Target, a helix-turn-helix DNA binding domain protein: MGTYMGGAMSVAELDDFARSGRATEVADWVIALNLKPHTHVLYMRMCRIARIEDREGIRLTLTREEADNLSRGDGSEALNELLGVGAITKVAAYRSGKVRFQIEIYPPEVRSLMGEYRQAAGMPVVSYT

Starting antibody Fv: VH: EVQLQQSGVELVRAGSSVKMSCKASGYTFTNYIMNWVKQRPGQGLEWIGYNNIGSDDITYNEKFKGKTTLTVDKSSNTAYMQLRSLTSEDSAVYFCARTLSPYYSGAMGYWGQGTTLTVSS VL: DIQMTQIPSSLSASLGDRVSISCRASQDILILFNWYQQKPDGTIKLLIYFASKLQSGVPSRFSGSGSGTDYSLTISNLEQEDIATYFCQQHFFDPYTFGGGTKLEIK

In silico complex, binder last:
């Protein structure tokens, strides 16, 4: 999380703070879906957390309790909807109860097509465990 | 068409090792994850582990660490499983299974026909 | 480890019947759950993934439902080719685990 709370900021630091604090990108194809309201709430908040906390801006780790709190509803139901449509994928699950997710920018069908194009071009295809 | 052709029946002595094969065709071998599954009569299905072939990332069920070695030959599109220090408990049918997609290692979309291993004393 | 409790262990039904098989996980597995069919010749294929999604080439008389810890497979209008053993499986948490199986016979 950027810190605005201390010290004098350079122009570059101020610009970074303003950019990081102003907007969170969300995938239009997910917004266009008719998901339950608390699922949309959870999705937007997951995107924000990933943007702020992940070096690549696409991953985050949550507990079920955190998912409940963030969704303002049934977090497990919301996660199941997002997993089912392919808006997020499970990267890892831990014995502590935490689950690491990745935000998916493209729908599953588009991701498959992109994989085919990368294979045809001899480029690596990304996979998760 | 995705196909996984496994090696034939193995009859081996206790204490020895065996290496069985799973030859893949109909897809780009290095883009998917290959699982291995054991089936003993009366015990159902047990997950042994997987090889994420493109990244050479191998994960074993803790129960099978030390017993098994998973390898691949990318040039021949073939996955291998070696079992060592064989006992009668290793007598089973062994399946290879490719993931449905590259995104989930445990979603086994396509299965080989199985290799029957019989361990004799 | 996540235990997958599958019931019944065996099932006998008539052609045309509707049957259901239950599977319970020892903890919430977030629909990372599959159903597999093993034919009498030993061959295995995927039927249902993500609890309810039908694999390509699987007849629509197969359906899956459930979330959290409780899942089911339903076969409507039972046909002779449905004689098989059915297994549930979770892939939420390592090690991936299977149910004990349900042997389906046609009487």
């Amino acid at each position: 999380m950027g810190t605005y709370m201390g010290g004098a900021m350079s122009v570059a630091e101020l610009d970074d703070f303003a950019r990081s604090g102003r907007a969170t990108e969300v995938a239009d194809w997910v917004i266009a879906l008719n998901l339950k309201p608390h699922t949309h709430v959870l999705y937007m908040r997951m995107c924000r957390i990933a943007r702020i906390e992940d070096r690549e801006g696409i991953r985050l780790t949550l507990t079920r309790e955190e998912a409940d709190n963030l969704s303002r509803g049934d977090g497990s139901e919301a996660l199941n909807e997002l997993l089912g449509v392919g808006a997020i994928t499970k990267v890892a699950a831990y014995r502590s109860g935490k689950v690491r997710f990745q935000i998916e920018i493209y729908p599953p069908e588009v991701r498959s097509l992109m994989g085919e194009y990368r294979q045809a071009a001899g480029m690596p295809v990304v996979s998760y465990t | 068409e995705v196909q996984l052709q496994q090696s034939g029946v193995e009859l081996v002595r206790a204490g020895s090792s065996v290496k069985m094969s799973c030859k893949a065709s109909g897809y780009t071998f290095t883009n998917y994850i290959m699982n291995w599954v054991k089936q003993r009569p009366g015990q159902g299905l047990e997950w042994i582990g997987y090889n994420n072939i493109g990244s050479d990332d191998i994960t074993y069920n803790e129960k099978f660490k030390g017993k098994t070695t998973l390898t691949v030959d990318k040039s021949s599109n073939t996955a291998y499983m070696q079992l060592r220090s064989l006992t009668s408990e290793d007598s089973a049918v062994y399946f290879c299974a490719r993931t449905l997609s590259p995104y989930y290692s445990g979603a086994m979309g396509y299965w080989g026909q199985g290799t029957t291993l019989t361990v004799s004393s | 480890d996540i235990q997958m409790t599958q019931i019944p262990s065996s099932l006998s039904a008539s052609l045309g019947d509707r049957v259901s098989i239950s599977c319970r996980a020892s903890q919430d597995i977030l629909i990372l759950f599959n159903w597999y069919q093993q034919k009498p010749d030993g061959t295995i294929k995927l039927l249902i993934y993500f609890a309810s999604k039908l694999q390509s080439g699987v007849p629509s008389r197969f359906s899956g439902s459930g979330s959290g810890t409780d899942y089911s497979l339903t076969i409507s209008n039972l046909e002779q080719e449905d004689i098989a053993t059915y297994f549930c499986q979770q892939h939420f948490f390592d090690p991936y685990t299977f149910g004990g199986g349900t042997k389906l016979e046609i009487k």

The site spans a helical surface of the target (Arg64, Ser76, Leu79, Asn80, Leu83, Gly84) and a strand running from Ile88 to Tyr94, followed by Arg95 in a loop. Antibody residues are marked HC (heavy chain) or LC (light chain) and numbered sequentially along each chain; unmarked residues belong to the target. All structures and binding outcomes here are computed, and none comes from an assay.

Predicted affinity following HC Y104W turns out about unchanged, and the starting design remains the parent sequence. In CDR-H3, HC Tyr104 rests against Thr89 and Lys90 and hydrogen-bonds to the Lys90 backbone. Tryptophan only grazes Thr89, which suggests that the tyrosine's contacts are dispensable in this pose.

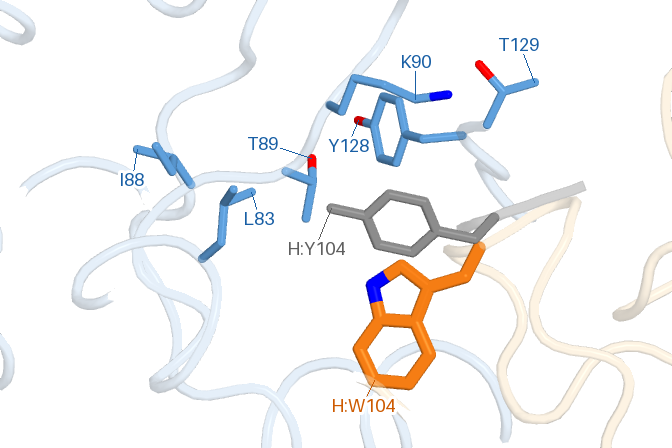
HC Y104W, with the old side chain gray, the new one orange and target residues, including Thr89 and Lys90, blue. Each close-up shows one of several predicted models, with close polar atoms joined by dashes; the text counts only contacts that most of the models share.

Introduced into the parent sequence, LC K53Y produces a large loss in predicted binding. LC Lys53, in CDR-L2, hydrogen-bonds to the backbone of Gly84, whereas the tyrosine candidate cannot be placed reliably. A flexible amine probably suits this helical backbone better than a bulky ring does.

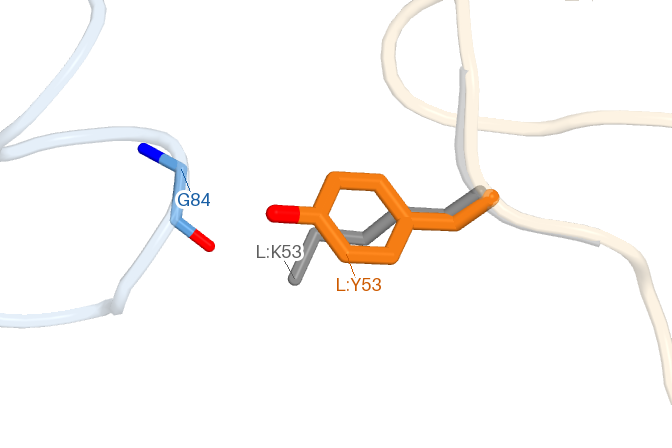
LC K53Y overlaid on the parent pose beside Gly84.

The modelled interaction of the LC D28N candidate keeps roughly the parent's strength, and the mutation is not retained. LC Asp28, in CDR-L1, forms a salt bridge with Arg64 and a hydrogen bond to Ser76. The similarly sized asparagine gives up the salt bridge but hydrogen-bonds with both residues, so the charge appears unnecessary.

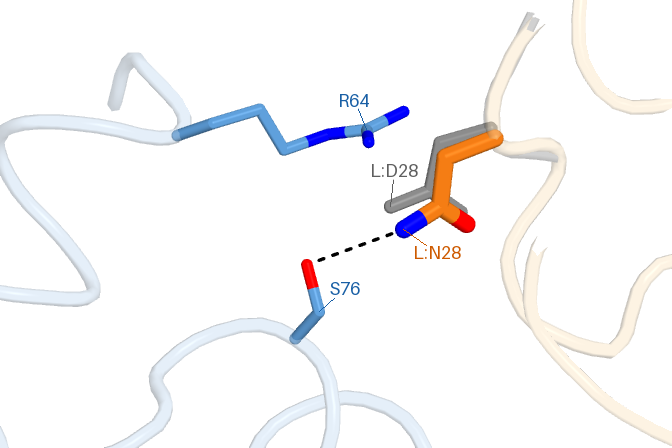
LC D28N with Arg64 and Ser76.

Swapping in LC F92E is expected to leave a much weaker binder. In CDR-L3, LC Phe92 lies against Lys90, Ala93 and Val99, and its backbone hydrogen-bonds to Lys90. Glutamate yields no dependable pose, plausibly because burying a carboxylate on this largely nonpolar patch is costly despite the nearby lysine.

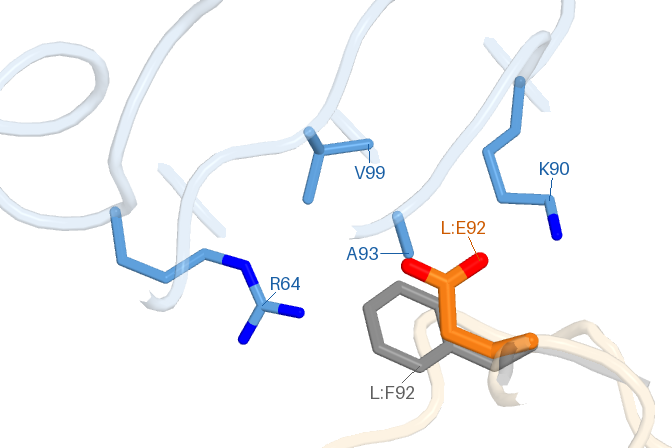
LC F92E overlaid on the parent pose with Arg64, Lys90, Ala93 and Val99.

Computed affinity following HC S105T turns out much the same, so serine stays. HC Ser105 has no persistent target contact, while threonine touches Tyr128 and Thr129 and hydrogen-bonds to their backbone. Neighbouring HC Tyr104 loses its hydrogen bond to Lys90, which may cancel the gain.

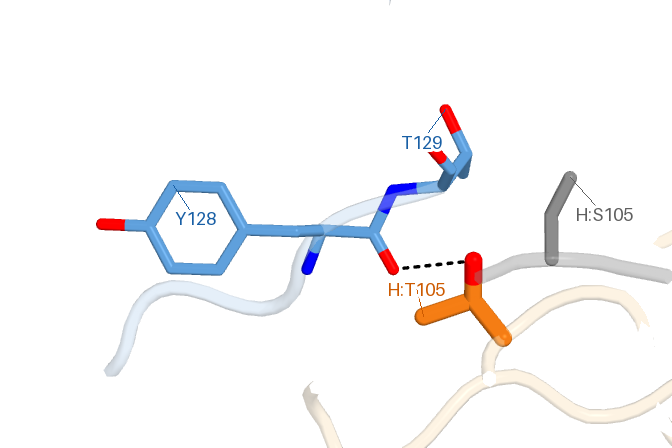
HC S105T near Tyr128 and Thr129, with the parent overlaid on the new pose.

In the parent sequence, LC D94E produces a steep loss in modelled binding. LC Asp94 makes no steady contact with the target, yet lengthening it by one methylene leaves the complex without a well-defined arrangement. The parent's contacts do not explain this result.

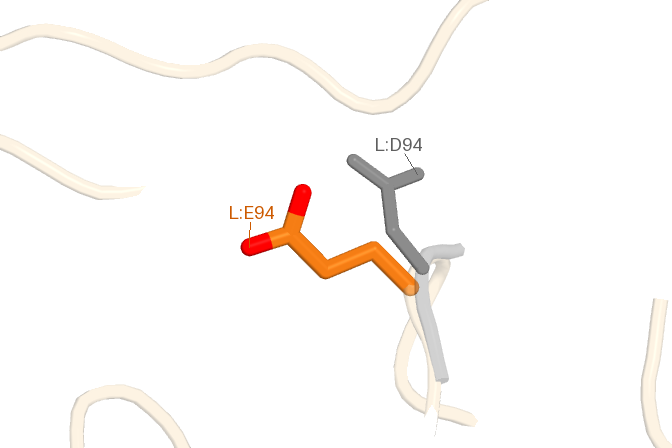
LC D94E, with no target residue close enough to be drawn.

The predicted interaction of the LC L30P candidate loses much of the parent's strength. LC Leu30 nestles among Arg64, Ser76, Leu79, Asn80 and Leu83 on the helical surface. With proline, no reliable pose emerges; its ring probably cannot reach as far and may distort CDR-L1.

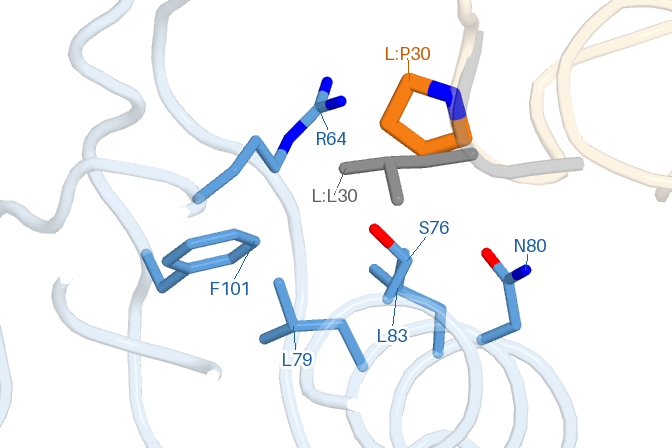
LC L30P overlaid on the parent pose with Arg64, Ser76, Leu79, Asn80 and Leu83.

Swapping in LC F93D is predicted to leave a far weaker binder. LC Phe93 covers Ala93, Tyr94 and Arg95, whereas the aspartate candidate has no settled placement. A possible charge pair with Arg95 apparently cannot replace the lost nonpolar surface.

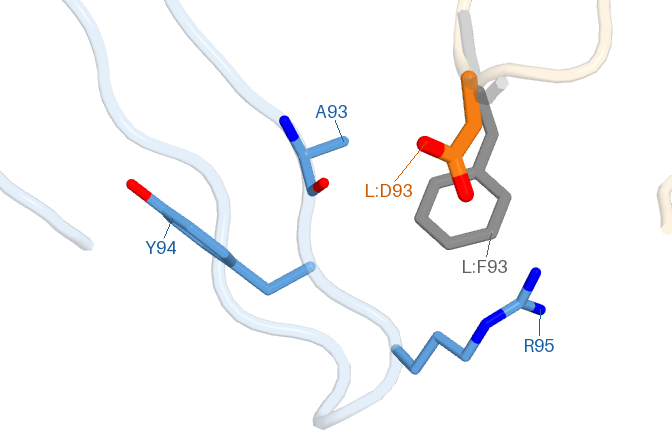
LC F93D overlaid on the parent pose with Ala93, Tyr94 and Arg95.

Predicted affinity following LC F50I turns out higher, and this candidate becomes the parent sequence. Both side chains only brush Leu83 and Gly84, so local contacts do not explain the gain. Elsewhere, HC Asn31 and HC Ser105 gain hydrogen bonds to Ser127 and Tyr128, respectively, and HC Ile33 meets Thr129. HC Tyr104 loses its Thr89 contact and its Lys90 hydrogen bond. The smaller side chain may let the heavy chain settle against the target's C-terminal tail.

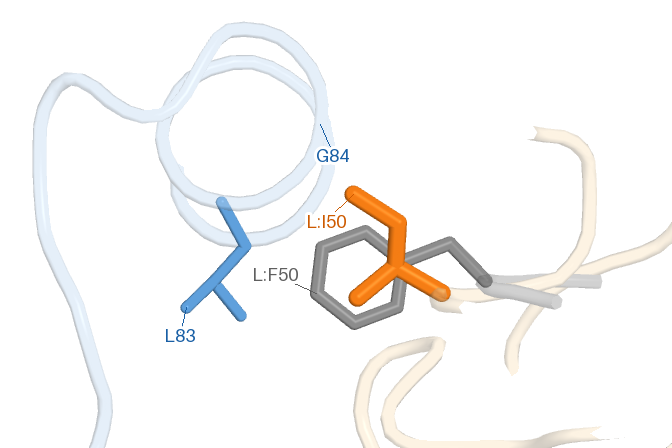
LC F50I with Leu83 and Gly84.

Introduced into this parent sequence, LC D28Q produces a large loss in computed binding. The aspartate engages Arg64 and Ser76, but the glutamine candidate cannot be positioned with confidence. Since neutral asparagine is tolerated in the earlier parent, extra length is a likelier cause than lost charge.

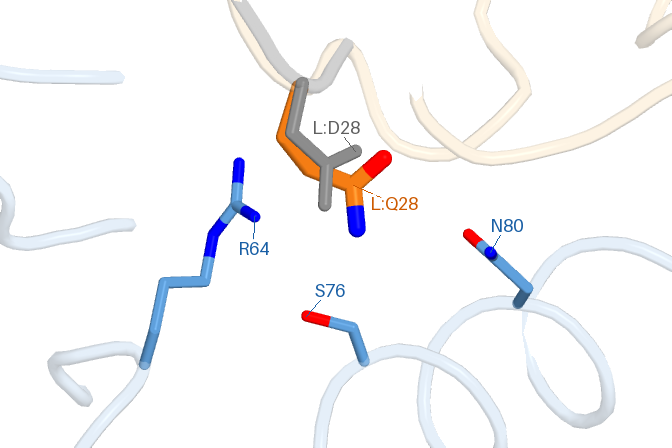
LC D28Q overlaid on the parent pose with Arg64, Ser76 and Asn80.

The modelled interaction of the LC F93Y candidate loses strength against the parent sequence. Tyrosine keeps the contact with Ala93 but not those with Tyr94 and Arg95, and the heavy-chain hydrogen bonds to Ser127 and Tyr128 disappear. Accommodating the polar hydroxyl may displace the ring.

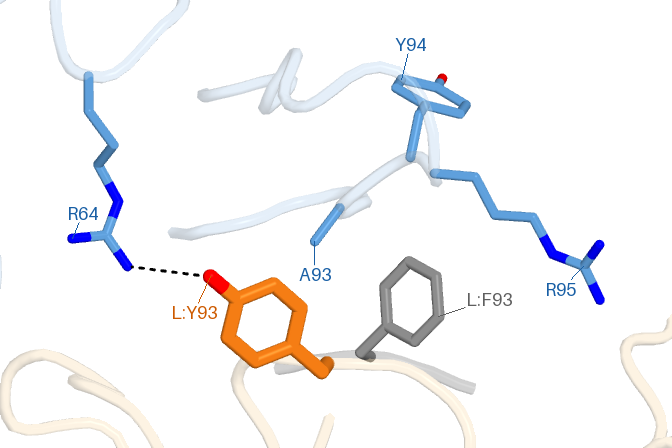
LC F93Y with Arg64, Ala93, Tyr94 and Arg95.

Swapping in LC L30I is expected to weaken binding greatly. Leucine here contacts Arg64, Ser76, Leu79 and Leu83, while its isomer gives no trustworthy pose. Together with the proline result, this suggests that the helical surface selects for leucine's shape, and that hydrophobicity alone is insufficient.

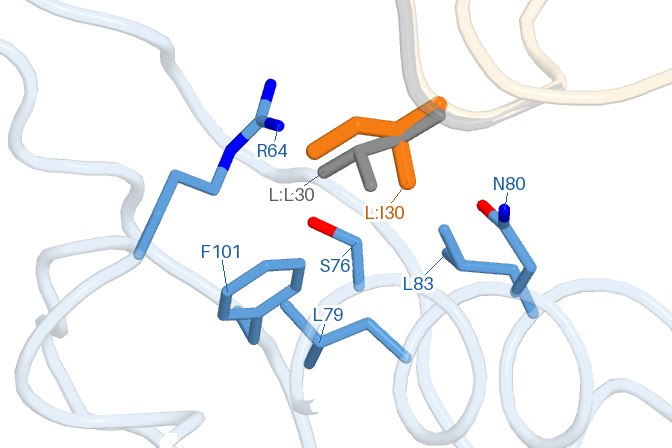
LC L30I overlaid on the parent pose with Arg64, Ser76, Leu79 and Leu83.

Computed affinity following HC Y103N turns out higher, and the mutation is carried forward. The tyrosine leans on Pro108 and Arg111, whereas asparagine lies against Tyr128. HC Pro102 now meets Arg111 and Ser112, and HC Thr28 hydrogen-bonds to Glu116, while HC Asn31 and HC Ile33 lose contacts with the tail. Removing the large ring may allow CDR-H3 to seat more closely.

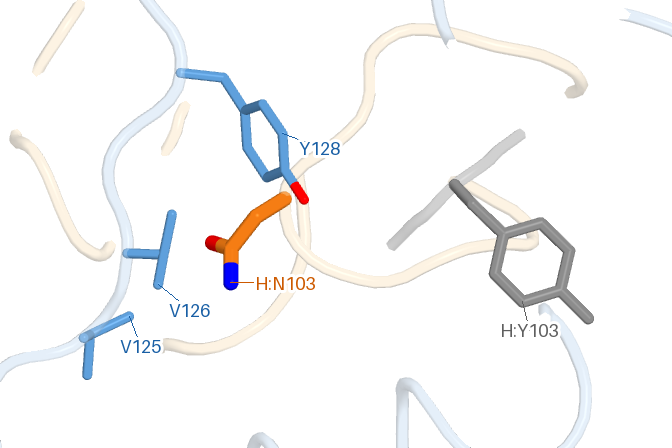
HC Y103N near Val125, Val126 and Tyr128, with the parent overlaid on the new pose.

Added to the updated parent sequence, LC F93M produces a gain in predicted binding and is kept. Where phenylalanine presses on Ala93, Tyr94 and Arg95, methionine only skims these and Gly97, and the pose shifts. HC Asn103 gains a hydrogen bond to Thr89, HC Tyr104 pairs backbone to backbone with Lys90, and HC Ser105 also hydrogen-bonds to Lys90. The contacts just acquired by HC Thr28 and HC Pro102 are lost. Unlike aspartate or tyrosine, methionine is both nonpolar and flexible, which may let CDR-H3 move onto the strand.

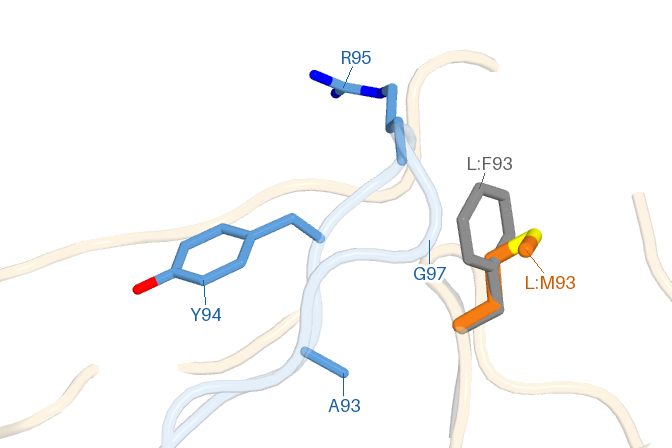
LC F93M near Ala93, Tyr94, Arg95 and Gly97, with the parent overlaid on the new pose.

The best design combines HC Y103N with LC F50I/F93M. It is predicted to bind far better than the starting Fv, with a confidently modelled interface.

Final sequence: VH: EVQLQQSGVELVRAGSSVKMSCKASGYTFTNYIMNWVKQRPGQGLEWIGYNNIGSDDITYNEKFKGKTTLTVDKSSNTAYMQLRSLTSEDSAVYFCARTLSPNYSGAMGYWGQGTTLTVSS VL: DIQMTQIPSSLSASLGDRVSISCRASQDILILFNWYQQKPDGTIKLLIYIASKLQSGVPSRFSGSGSGTDYSLTISNLEQEDIATYFCQQHFMDPYTFGGGTKLEIK

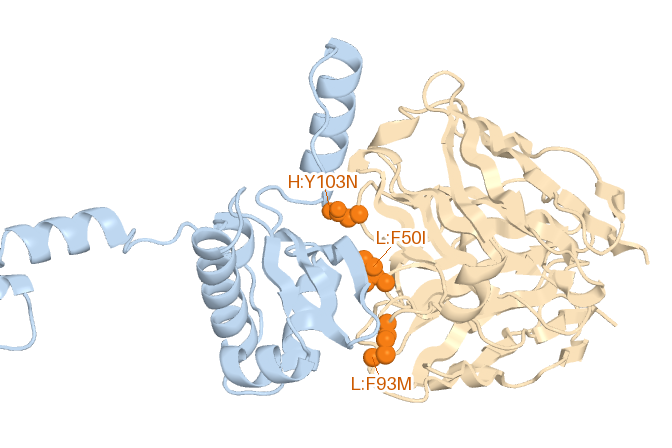
The final complex, with the target pale blue, the antibody pale orange and the HC Y103N and LC F50I/F93M side chains as orange spheres.

On the target's helical surface, the predictions favor leucine at LC 30, a short polar residue (aspartate or asparagine) at LC 28 facing Arg64 and Ser76, and lysine at LC 53 for the Gly84 backbone. Along the strand, they favor hydrogen-bond partners around Lys90, supplied in the final model by HC Tyr104, HC Ser105, LC His91 and LC Tyr96. Nearby, LC Phe92 provides a nonpolar ring against Arg64 and Val99, while LC Asp94 now pairs with the Tyr94 backbone and forms a salt bridge with Arg95.

Around this core, the predictions prefer smaller or more flexible residues to the original rings: isoleucine at LC 50, methionine at LC 93 and asparagine at HC 103, each apparently acting through contacts elsewhere. They disfavor acidic residues at LC 92 or 93, tyrosine at LC 53 or 93, longer side chains at LC 28 or 94, and proline or isoleucine at LC 30.